# A nanobody against a CheY-like receiver domain

The target, a CheY protein or CheY-like receiver domain from Parafilimonas: MPVFKKALFVDDDVIAINISERLLTFNGFAEEVVAKTDGEQAKAFLLHNKADLPDIIFVDLYMSIMSGVEFIKWLNTWQAKENLHVPVYVLSSSMSIDDFNLVSKHQISGYIVKPLTSGHLKEITTKHANKLHHFLKLY

The starting binder, a nanobody: DVQLVESGGGVVQPGGSLRLSCVASGYTSGIQMMGWYRQAPGKEREKVAHILSLGSKLYADSAKGRFTISRDESKNTVYLQMNSLRPEDTAAYYCRADVDLGGGYYWGQGTLVTVSS

The predicted pose of the binder on its target:
Amino acid sequence: MPVFKKALFVDDDVIAINISERLLTFNGFAEEVVAKTDGEQAKAFLLHNKADLPDIIFVDLYMSIMSGVEFIKWLNTWQAKENLHVPVYVLSSSMSIDDFNLVSKHQISGYIVKPLTSGHLKEITTKHANKLHHFLKLY
Amino acid sequence: DVQLVESGGGVVQPGGSLRLSCVASGYTSGIQMMGWYRQAPGKEREKVAHILSLGSKLYADSAKGRFTISRDESKNTVYLQMNSLRPEDTAAYYCRADVDLGGGYYWGQGTLVTVSS
């Protein structure tokens, strides 16, 4: 049974999207993966689908239309306003501390230097499985 | 609290190598990031390298390609391998551990690296 029902993956690299979709589904991490190629498309998707939001978001740091930093800033403000708490993981091809610092002051659940791996998914699953167990006990 | 003990500093010729170690003890399960900073005389302390809880390794431009951060999870130890050292790498090197969001920062006492002919 997948850990998440729906994951949003935001990356302007189509090859990375295809690899990540397969990785997420084959590892039982997400039942459905919604992919968007820029922050504006991701923002529009979220605003249009408020009744059926993703359970987890992965966003590439550098994108040409709406950067990952700009998207995360909007997402933080929007989630606070809507009382939402969808976890957000930043993906980056950069090993630069300066790139990490672009987002480290914002609310993010993690920062991953690409490529996204089964090991990363296992660690994320463990973190959220504890939270899911708590949730099920309340219902 | 987290306690950090650095070692491995010393005097080395330009082009040489050093390996710094930082051993963490105490409340280590809450550490989200460990890393190295440095401070040269008369300059502000600057970031050198970080290793994040999910294993990502990050570098300042000045360290990229010459320095490698690594972690021995079994010993709560973080290393900085410094190769191709230059006189401008002369500084006190400090280990830092960041605990959970809303937690504090902890510094080691530092270890001196001197690169000179």
């Amino acid at each position: 049974m997948p850990v998440f029902k729906k994951a949003l993956f935001v990356d302007d690299d189509v090859i990375a999207i295809n690899i990540s979709e397969r990785l997420l589904t084959f590892n039982g991490f997400a039942e459905e993966v919604v992919a968007k190629t820029d922050g504006e498309q991701a923002k529009a998707f979220l605003l249009h689908n408020k009744a059926d939001l993703p359970d987890i978001i992965f966003v590439d740091l550098y994108m040409s239309i709406m950067s990952g930093v700009e998207f995360i800033k909007w997402l933080n403000t929007w989630q606070a306003k809507e009382n939402l708490h969808v976890p957000v993981y930043v993906l980056s091809s950069s090993m630069s501390i300066d790139d990490f610092n672009l987002v480290s002051k914002h609310q993010i659940s993690g920062y991953i230097v690409k490529p996204l791996t089964s090991g990363h998914l296992k660690e994320i699953t463990t973190k959220h499985a504890n939270k899911l167990h708590h949730f099920l006990k309340l219902y | 609290d987290v306690q950090l003990v650095e070692s491995g500093g010393g005097v080395v010729q330009p082009g040489g190598s050093l390996r710094l170690s930082c051993v963490a003890s105490g409340y280590t399960s809450g550490i989200q990031m460990m890393g190295w900073y440095r401070q040269a005389p008369g300059k502000e302390r600057e970031k050198v390298a970080h290793i994040l809880s999910l294993g990502s390794k990050l570098y300042a431009d000045s360290a990229k390609g010459r320095f490698t951060i690594s972690r021995d999870e079994s010993k709560n130890t973080v290393y900085l391998q410094m190769n191709s050292l230059r006189p401008e790498d002369t500084a006190a090197y400090y280990c830092r551990a960041d605990v959970d969001l809303g937690g504090g920062y902890y510094w080691g006492q530092g270890t001196l690296v001197t690169v000179s002919s």

The site combines a loop bearing target Met95, a helix bearing Ile97, Phe100 and Asn101, strand residues Tyr89 and Tyr111 to Val113, and another helix bearing Glu123. The nanobody meets this largely hydrophobic surface mainly through CDR2, helped by CDR1 Met33 and framework Lys47.

All structures and binding effects here come from calculation, not experiment. Numbering runs sequentially along each chain, without an antibody scheme. Each round makes substitutions in the current lead, the best binder so far, and is judged against it.

## 1. His50 to Trp and Leu58 to Val

In CDR2, His50 touches target Ile97, while Leu58 lies against target Met95, Ile97, Phe100 and Tyr111. Changing them to Trp and Val is predicted to weaken binding greatly, and no reliable pose emerges. Trp may crowd the interface or Val may underfill it, but their effects cannot be separated.

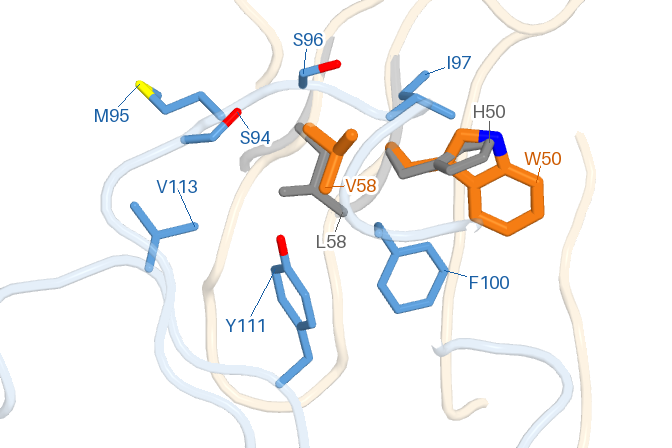
His50 to Trp and Leu58 to Val, overlaid on the earlier pose near target Met95, Ile97 and Phe100, with old side chains gray, new ones orange and target residues blue. Only one of the repeated predictions is pictured each time, with dashes for its possible hydrogen bonds; some don't hold up in repeat predictions, and the text doesn't count them.

## 2. Tyr59 to Val

Tyr59 of CDR2 rests on target Met95 and forms backbone-to-backbone hydrogen bonds with Met95 and Ile97. With Val here, predicted binding is much weaker and the binder's placement uncertain. Val retains the same backbone groups, so the loss may reflect the ring's role in covering Met95 or positioning that backbone.

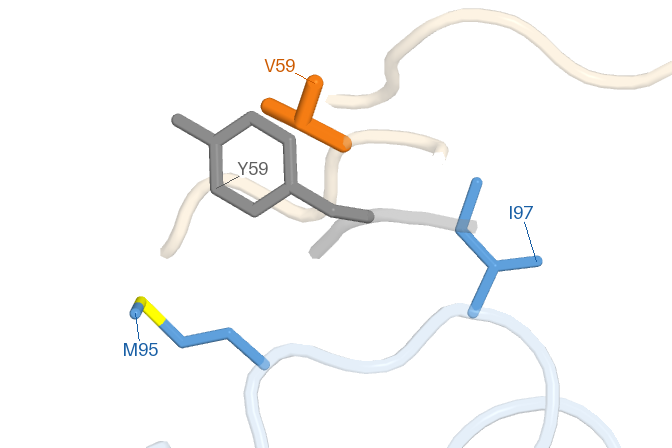
Tyr59 to Val, beside target Met95 and Ile97.

## 3. Leu58 to Gly

Gly removes the side chain that reaches target Met95, Ile97, Phe100 and Tyr111. The substitution is predicted to weaken binding sharply, leaving no dependable pose. It probably opens a gap among these hydrophobic groups and loosens CDR2.

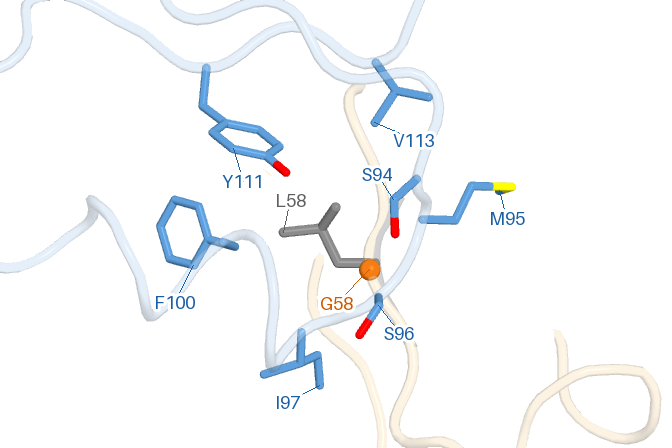
Leu58 to Gly, overlaid on the earlier pose among target Met95, Ile97, Phe100 and Tyr111.

## 4. Ser56 to Val and Lys57 to Met

In CDR2, Ser56 hydrogen-bonds to the backbone of target Tyr111 and Val113 and touches Val113, whereas Lys57 only grazes target Met95 and Val113. Replacing them with Val and Met brings a large predicted weakening, with no settled pose. Val lacks a hydroxyl to offer the strand, a plausible cost, though Met57 may contribute too.

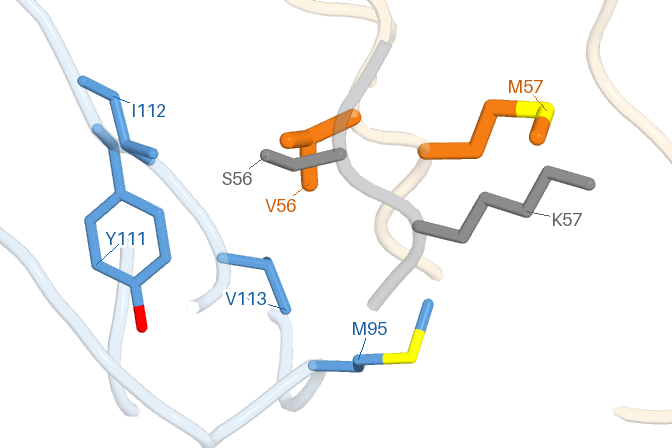
Ser56 to Val and Lys57 to Met, near target Met95, Tyr111 and Val113.

## 5. Leu58 to Ile

Ile matches the size of the Leu contacting target Met95, Ile97, Phe100 and Tyr111, but branches closer to the backbone. Binding is predicted to weaken greatly, and the complex cannot be modelled with confidence. Shape, as well as hydrophobicity, seems to matter in these surroundings.

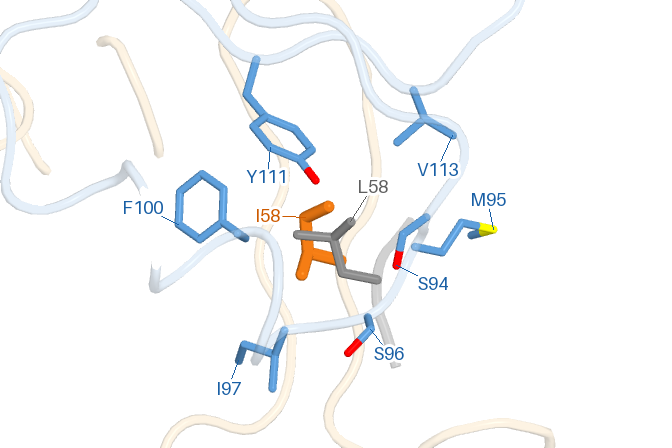
Leu58 to Ile, among target Met95, Ile97, Phe100 and Tyr111.

## 6. Leu58 to Tyr

Tyr puts an aromatic ring where Leu meets target Met95, Ile97, Phe100 and Tyr111. The result is far weaker predicted binding and an unresolved pose. With smaller, isomeric and larger residues all losing, this lead appears closely fitted around Leu.

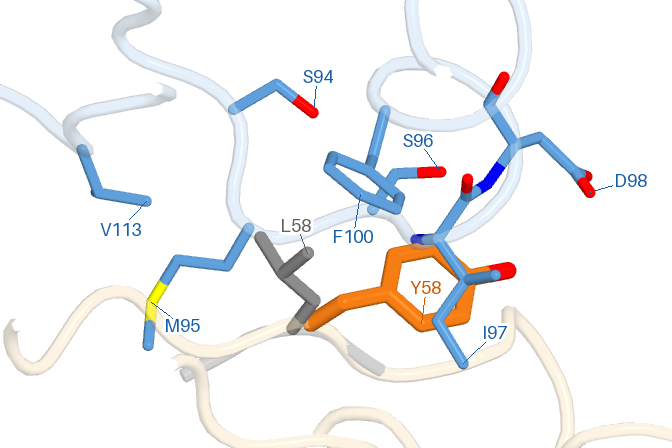
Leu58 to Tyr, overlaid on the earlier pose near target Met95, Ile97 and Phe100.

## 7. Tyr59 to Glu

Glu replaces the ring lying on target Met95, at the position whose backbone pairs with Met95 and Ile97. This is predicted to weaken binding severely, and no trustworthy pose remains. Since both hydrophobic Val and charged Glu lose, the missing ring is the simplest shared explanation.

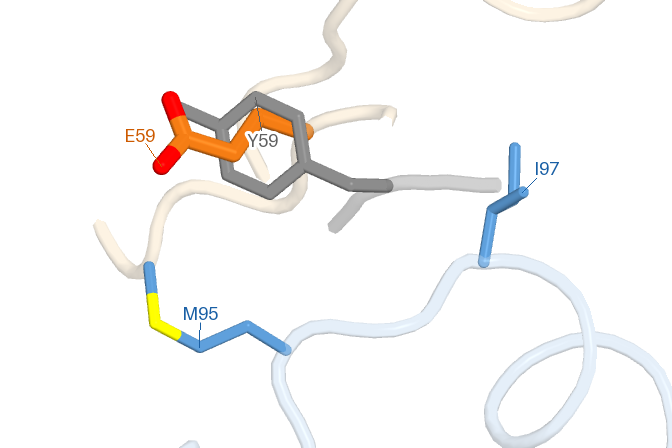
Tyr59 to Glu, beside target Met95 and Ile97.

## 8. Leu54 to Tyr

Leu54 of CDR2 sits against target Tyr89, Ile112 and Glu123, between the sheet and a helix. Tyr is predicted to weaken binding, though less than the preceding substitutions, and its pose is uncertain. The longer, rigid side chain may not fit this recess.

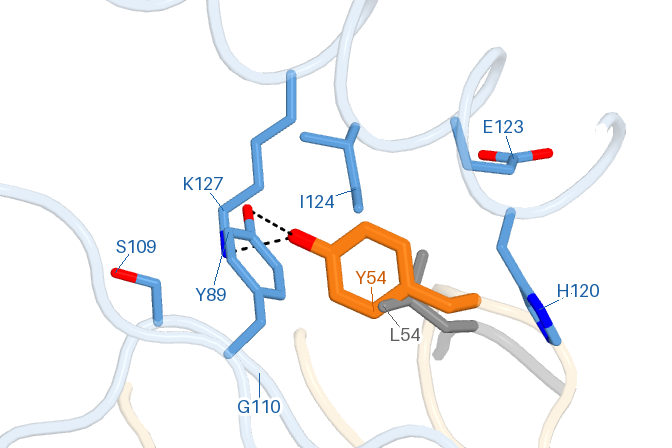
Leu54 to Tyr, near target Tyr89, His120, Glu123 and Ile124.

## 9. Lys57 to Tyr

Lys57, which merely brushes target Met95 and Val113, becomes Tyr. Predicted binding weakens, and the binder has no well-defined placement. Such marginal contacts do not explain the loss.

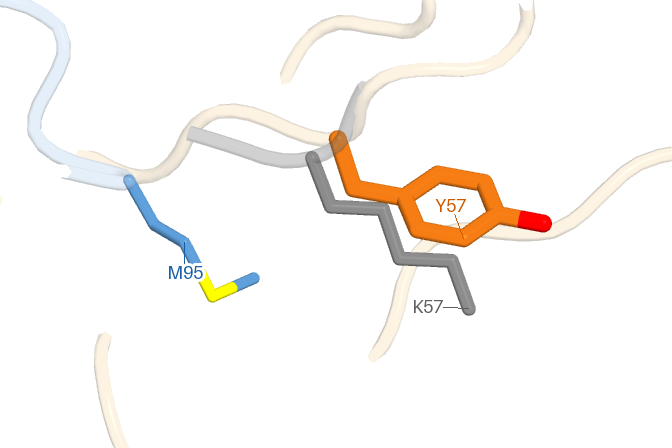
Lys57 to Tyr, beside target Met95.

## 10. Gln32 to Glu

Gln32 in CDR1 has no persistent contact with the target, and Glu adds a negative charge with little change in shape. The substitution is predicted to strengthen binding, and this variant becomes the current lead.

Glu32 forms a salt bridge with target Lys127, and binder Lys75 gains another with target Glu123. Two complementary charge pairs on the same helix probably secure this edge of the interface.

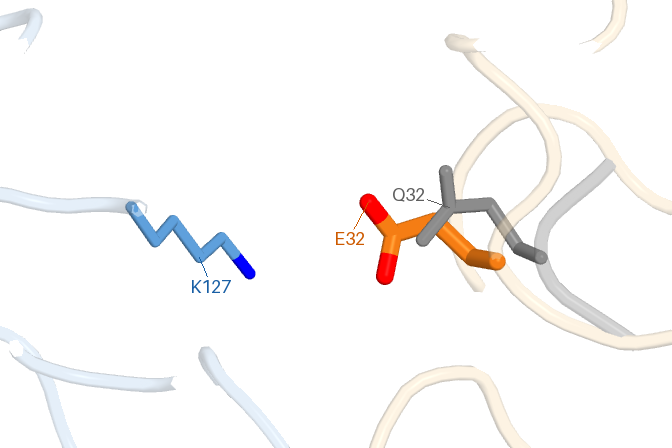
Gln32 to Glu, with target Lys127.

## 11. Leu58 to Ile

Ile is tried on the lead carrying Glu32, where Leu58 still contacts target Met95, Ile97, Phe100 and Tyr111. Again binding is predicted to weaken greatly, without a reliable pose. The salt bridges apparently cannot offset a poorer hydrophobic fit.

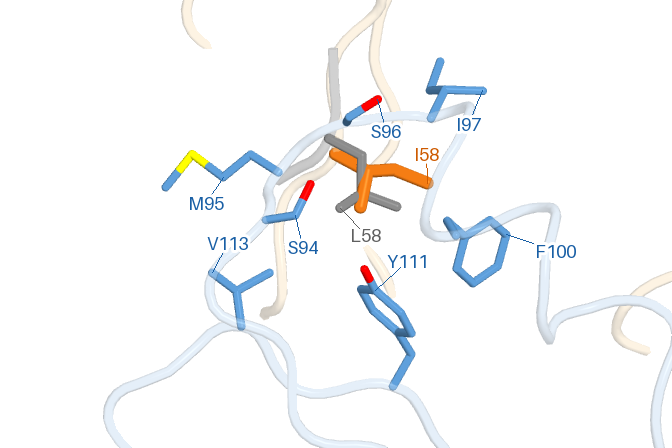
Leu58 to Ile, surrounded by target Met95, Ile97, Phe100 and Tyr111.

## 12. Lys57 to Ile

Ile puts a branched hydrocarbon where Lys lightly touches target Met95 and Val113. A large predicted weakening follows, and the pose is undetermined. The contacts again offer no explanation, although every replacement tried here removes a positive charge, and Lys may help maintain the loop's shape.

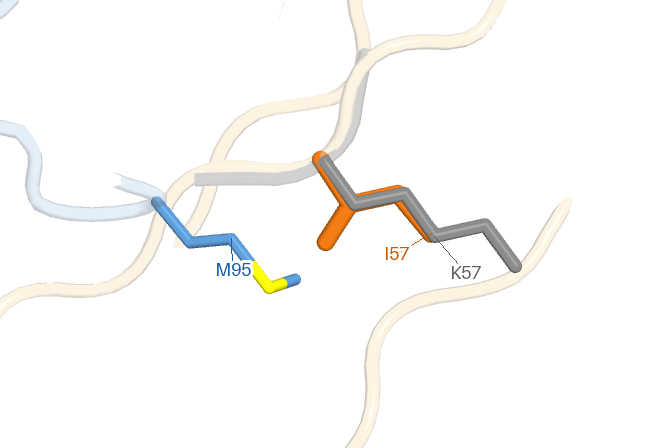
Lys57 to Ile, beside target Met95.

## 13. Leu54 to Arg

Leu54, now touching target Ile124 as well as Tyr89, Ile112 and Glu123, becomes Arg. This is predicted to weaken binding greatly, with no credible pose. Although Arg could in principle pair with Glu123, its loss and that of Tyr suggest that the recess prefers a compact, nonpolar occupant.

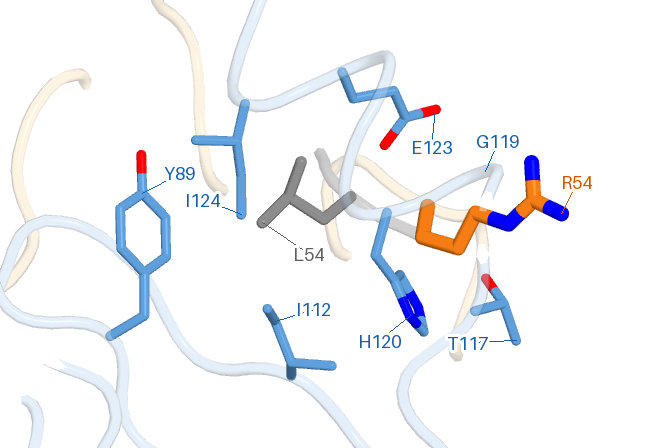
Leu54 to Arg, near target Tyr89, Ile112, Glu123 and Ile124.

## 14. Leu52 to Phe and Leu58 to Ile

Leu52 of CDR2 shares target Phe100 and Tyr111 with Leu58, which also touches Met95 and Ile97. Together, Phe52 and Ile58 are predicted to strengthen binding, and both enter the current lead.

The binder shifts. Phe52 reaches target Ile97 as well as Phe100 and Tyr111, while Ile58 contacts Met95 and Val113. Glu32 gives up target Lys127 to lie against Phe100 and Gly110 and hydrogen-bond to the Tyr111 backbone. The hydrogen bonds from binder Ser56 to target Tyr111 and from binder Tyr59 to target Met95 are lost.

Ile58 alone loses heavily on the same lead, so its effect depends on position 52. The larger ring may cover surface that Ile leaves open. Phe52 is not tested alone, so whether Ile58 adds anything is unknown.

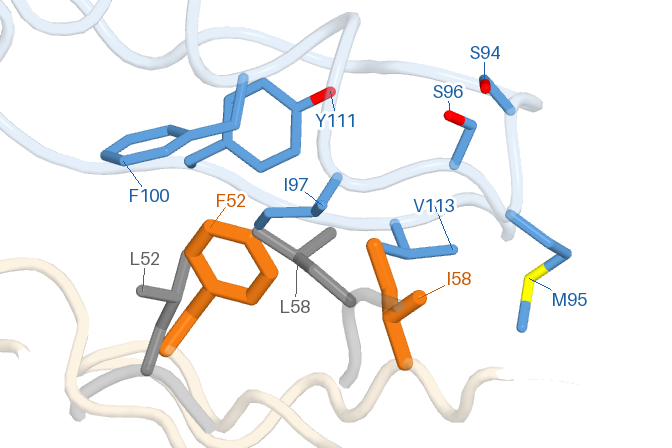
Leu52 to Phe and Leu58 to Ile, among target Met95, Ile97, Phe100, Tyr111 and Val113.

## 15. Glu32 to Asn

Glu32, touching target Phe100 and Gly110 and bonded to the Tyr111 backbone, becomes the shorter, neutral Asn. The change is predicted to weaken binding. Asn keeps only the Phe100 contact, probably for lack of reach or charge, and a new salt bridge from binder Asp100 to target Lys127 does not make up the difference.

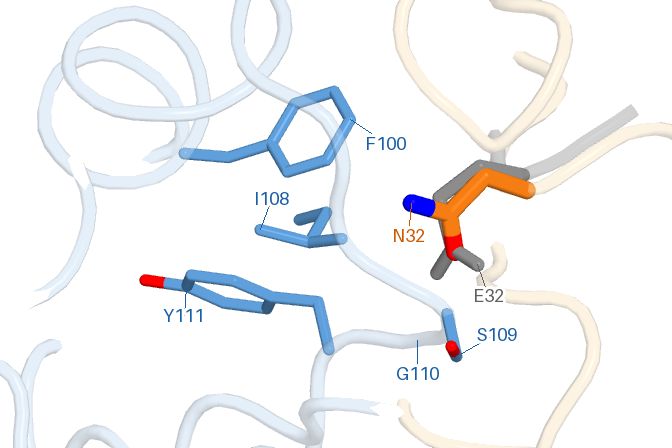
Glu32 to Asn, near target Phe100, Gly110 and Tyr111.

## 16. His50 to Leu

Leu replaces the polar ring of His50, which touches target Ile97. Binding is predicted to strengthen greatly, and the current lead takes on Leu50.

Leu contacts both Ile97 and Phe100 of the target, and binder Lys47 gains a contact with Phe100 and a hydrogen bond to Asn101. Glu32 leaves target Phe100, Gly110 and Tyr111 to rejoin Lys127. A nonpolar side chain of moderate size probably suits this helix face better than His, letting its neighbours settle.

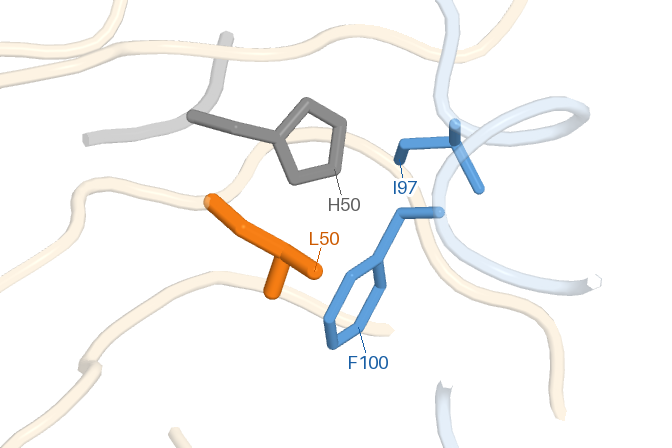
His50 to Leu, against target Ile97 and Phe100.

## 17. Phe52 to Trp

Phe52, now resting on target Phe100 and Tyr111, is enlarged to Trp. Predicted binding weakens sharply, and no convincing pose is found. A space that accepts Leu or Phe may be too tight for a double ring.

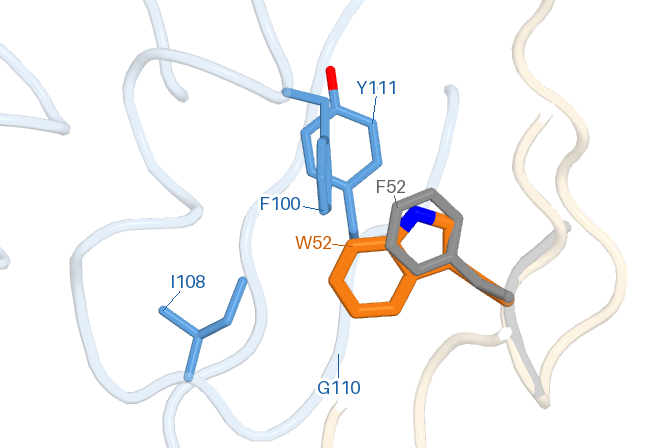
Phe52 to Trp, near target Phe100, Gly110 and Tyr111.

## What the target wants

The best design overall comes from round 16 and carries Glu32, Leu50, Phe52 and Ile58. It is predicted to bind far more strongly than the start, with a confidently modelled interface.

Its sequence is: DVQLVESGGGVVQPGGSLRLSCVASGYTSGIEMMGWYRQAPGKEREKVALIFSLGSKIYADSAKGRFTISRDESKNTVYLQMNSLRPEDTAAYYCRADVDLGGGYYWGQGTLVTVSS

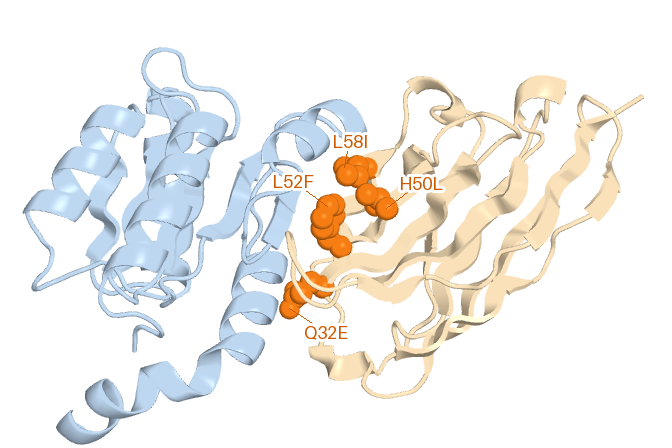
The final complex, with the target pale blue, the binder pale orange and side chains that differ from the start as orange spheres.

The predictions favor a closely fitted hydrophobic cluster over target Met95, Ile97, Phe100 and Tyr111. The binder supplies Leu50, Phe52 and Ile58, supported by Met33 and Lys47. Positions 52 and 58 are best chosen together, since Ile58 is favored only alongside Phe52.

Around this cluster, they favor compact Leu54 against target Tyr89, Ile112 and Ile124, and aromatic Tyr59 on target Met95, with its backbone bonded to Met95 and Ile97. Ser56 offers a hydrogen bond to the target Val113 backbone, though it is never varied alone. At the rim, acidic Glu32 and basic Lys75 complement target Lys127 and Glu123.

The predictions disfavor Trp at binder position 52, Tyr or Arg at 54, Gly or Tyr at 58, Val or Glu at 59, and Asn in place of Glu32. They also favor keeping Lys57, whose sparse contacts understate how poorly it tolerates replacement.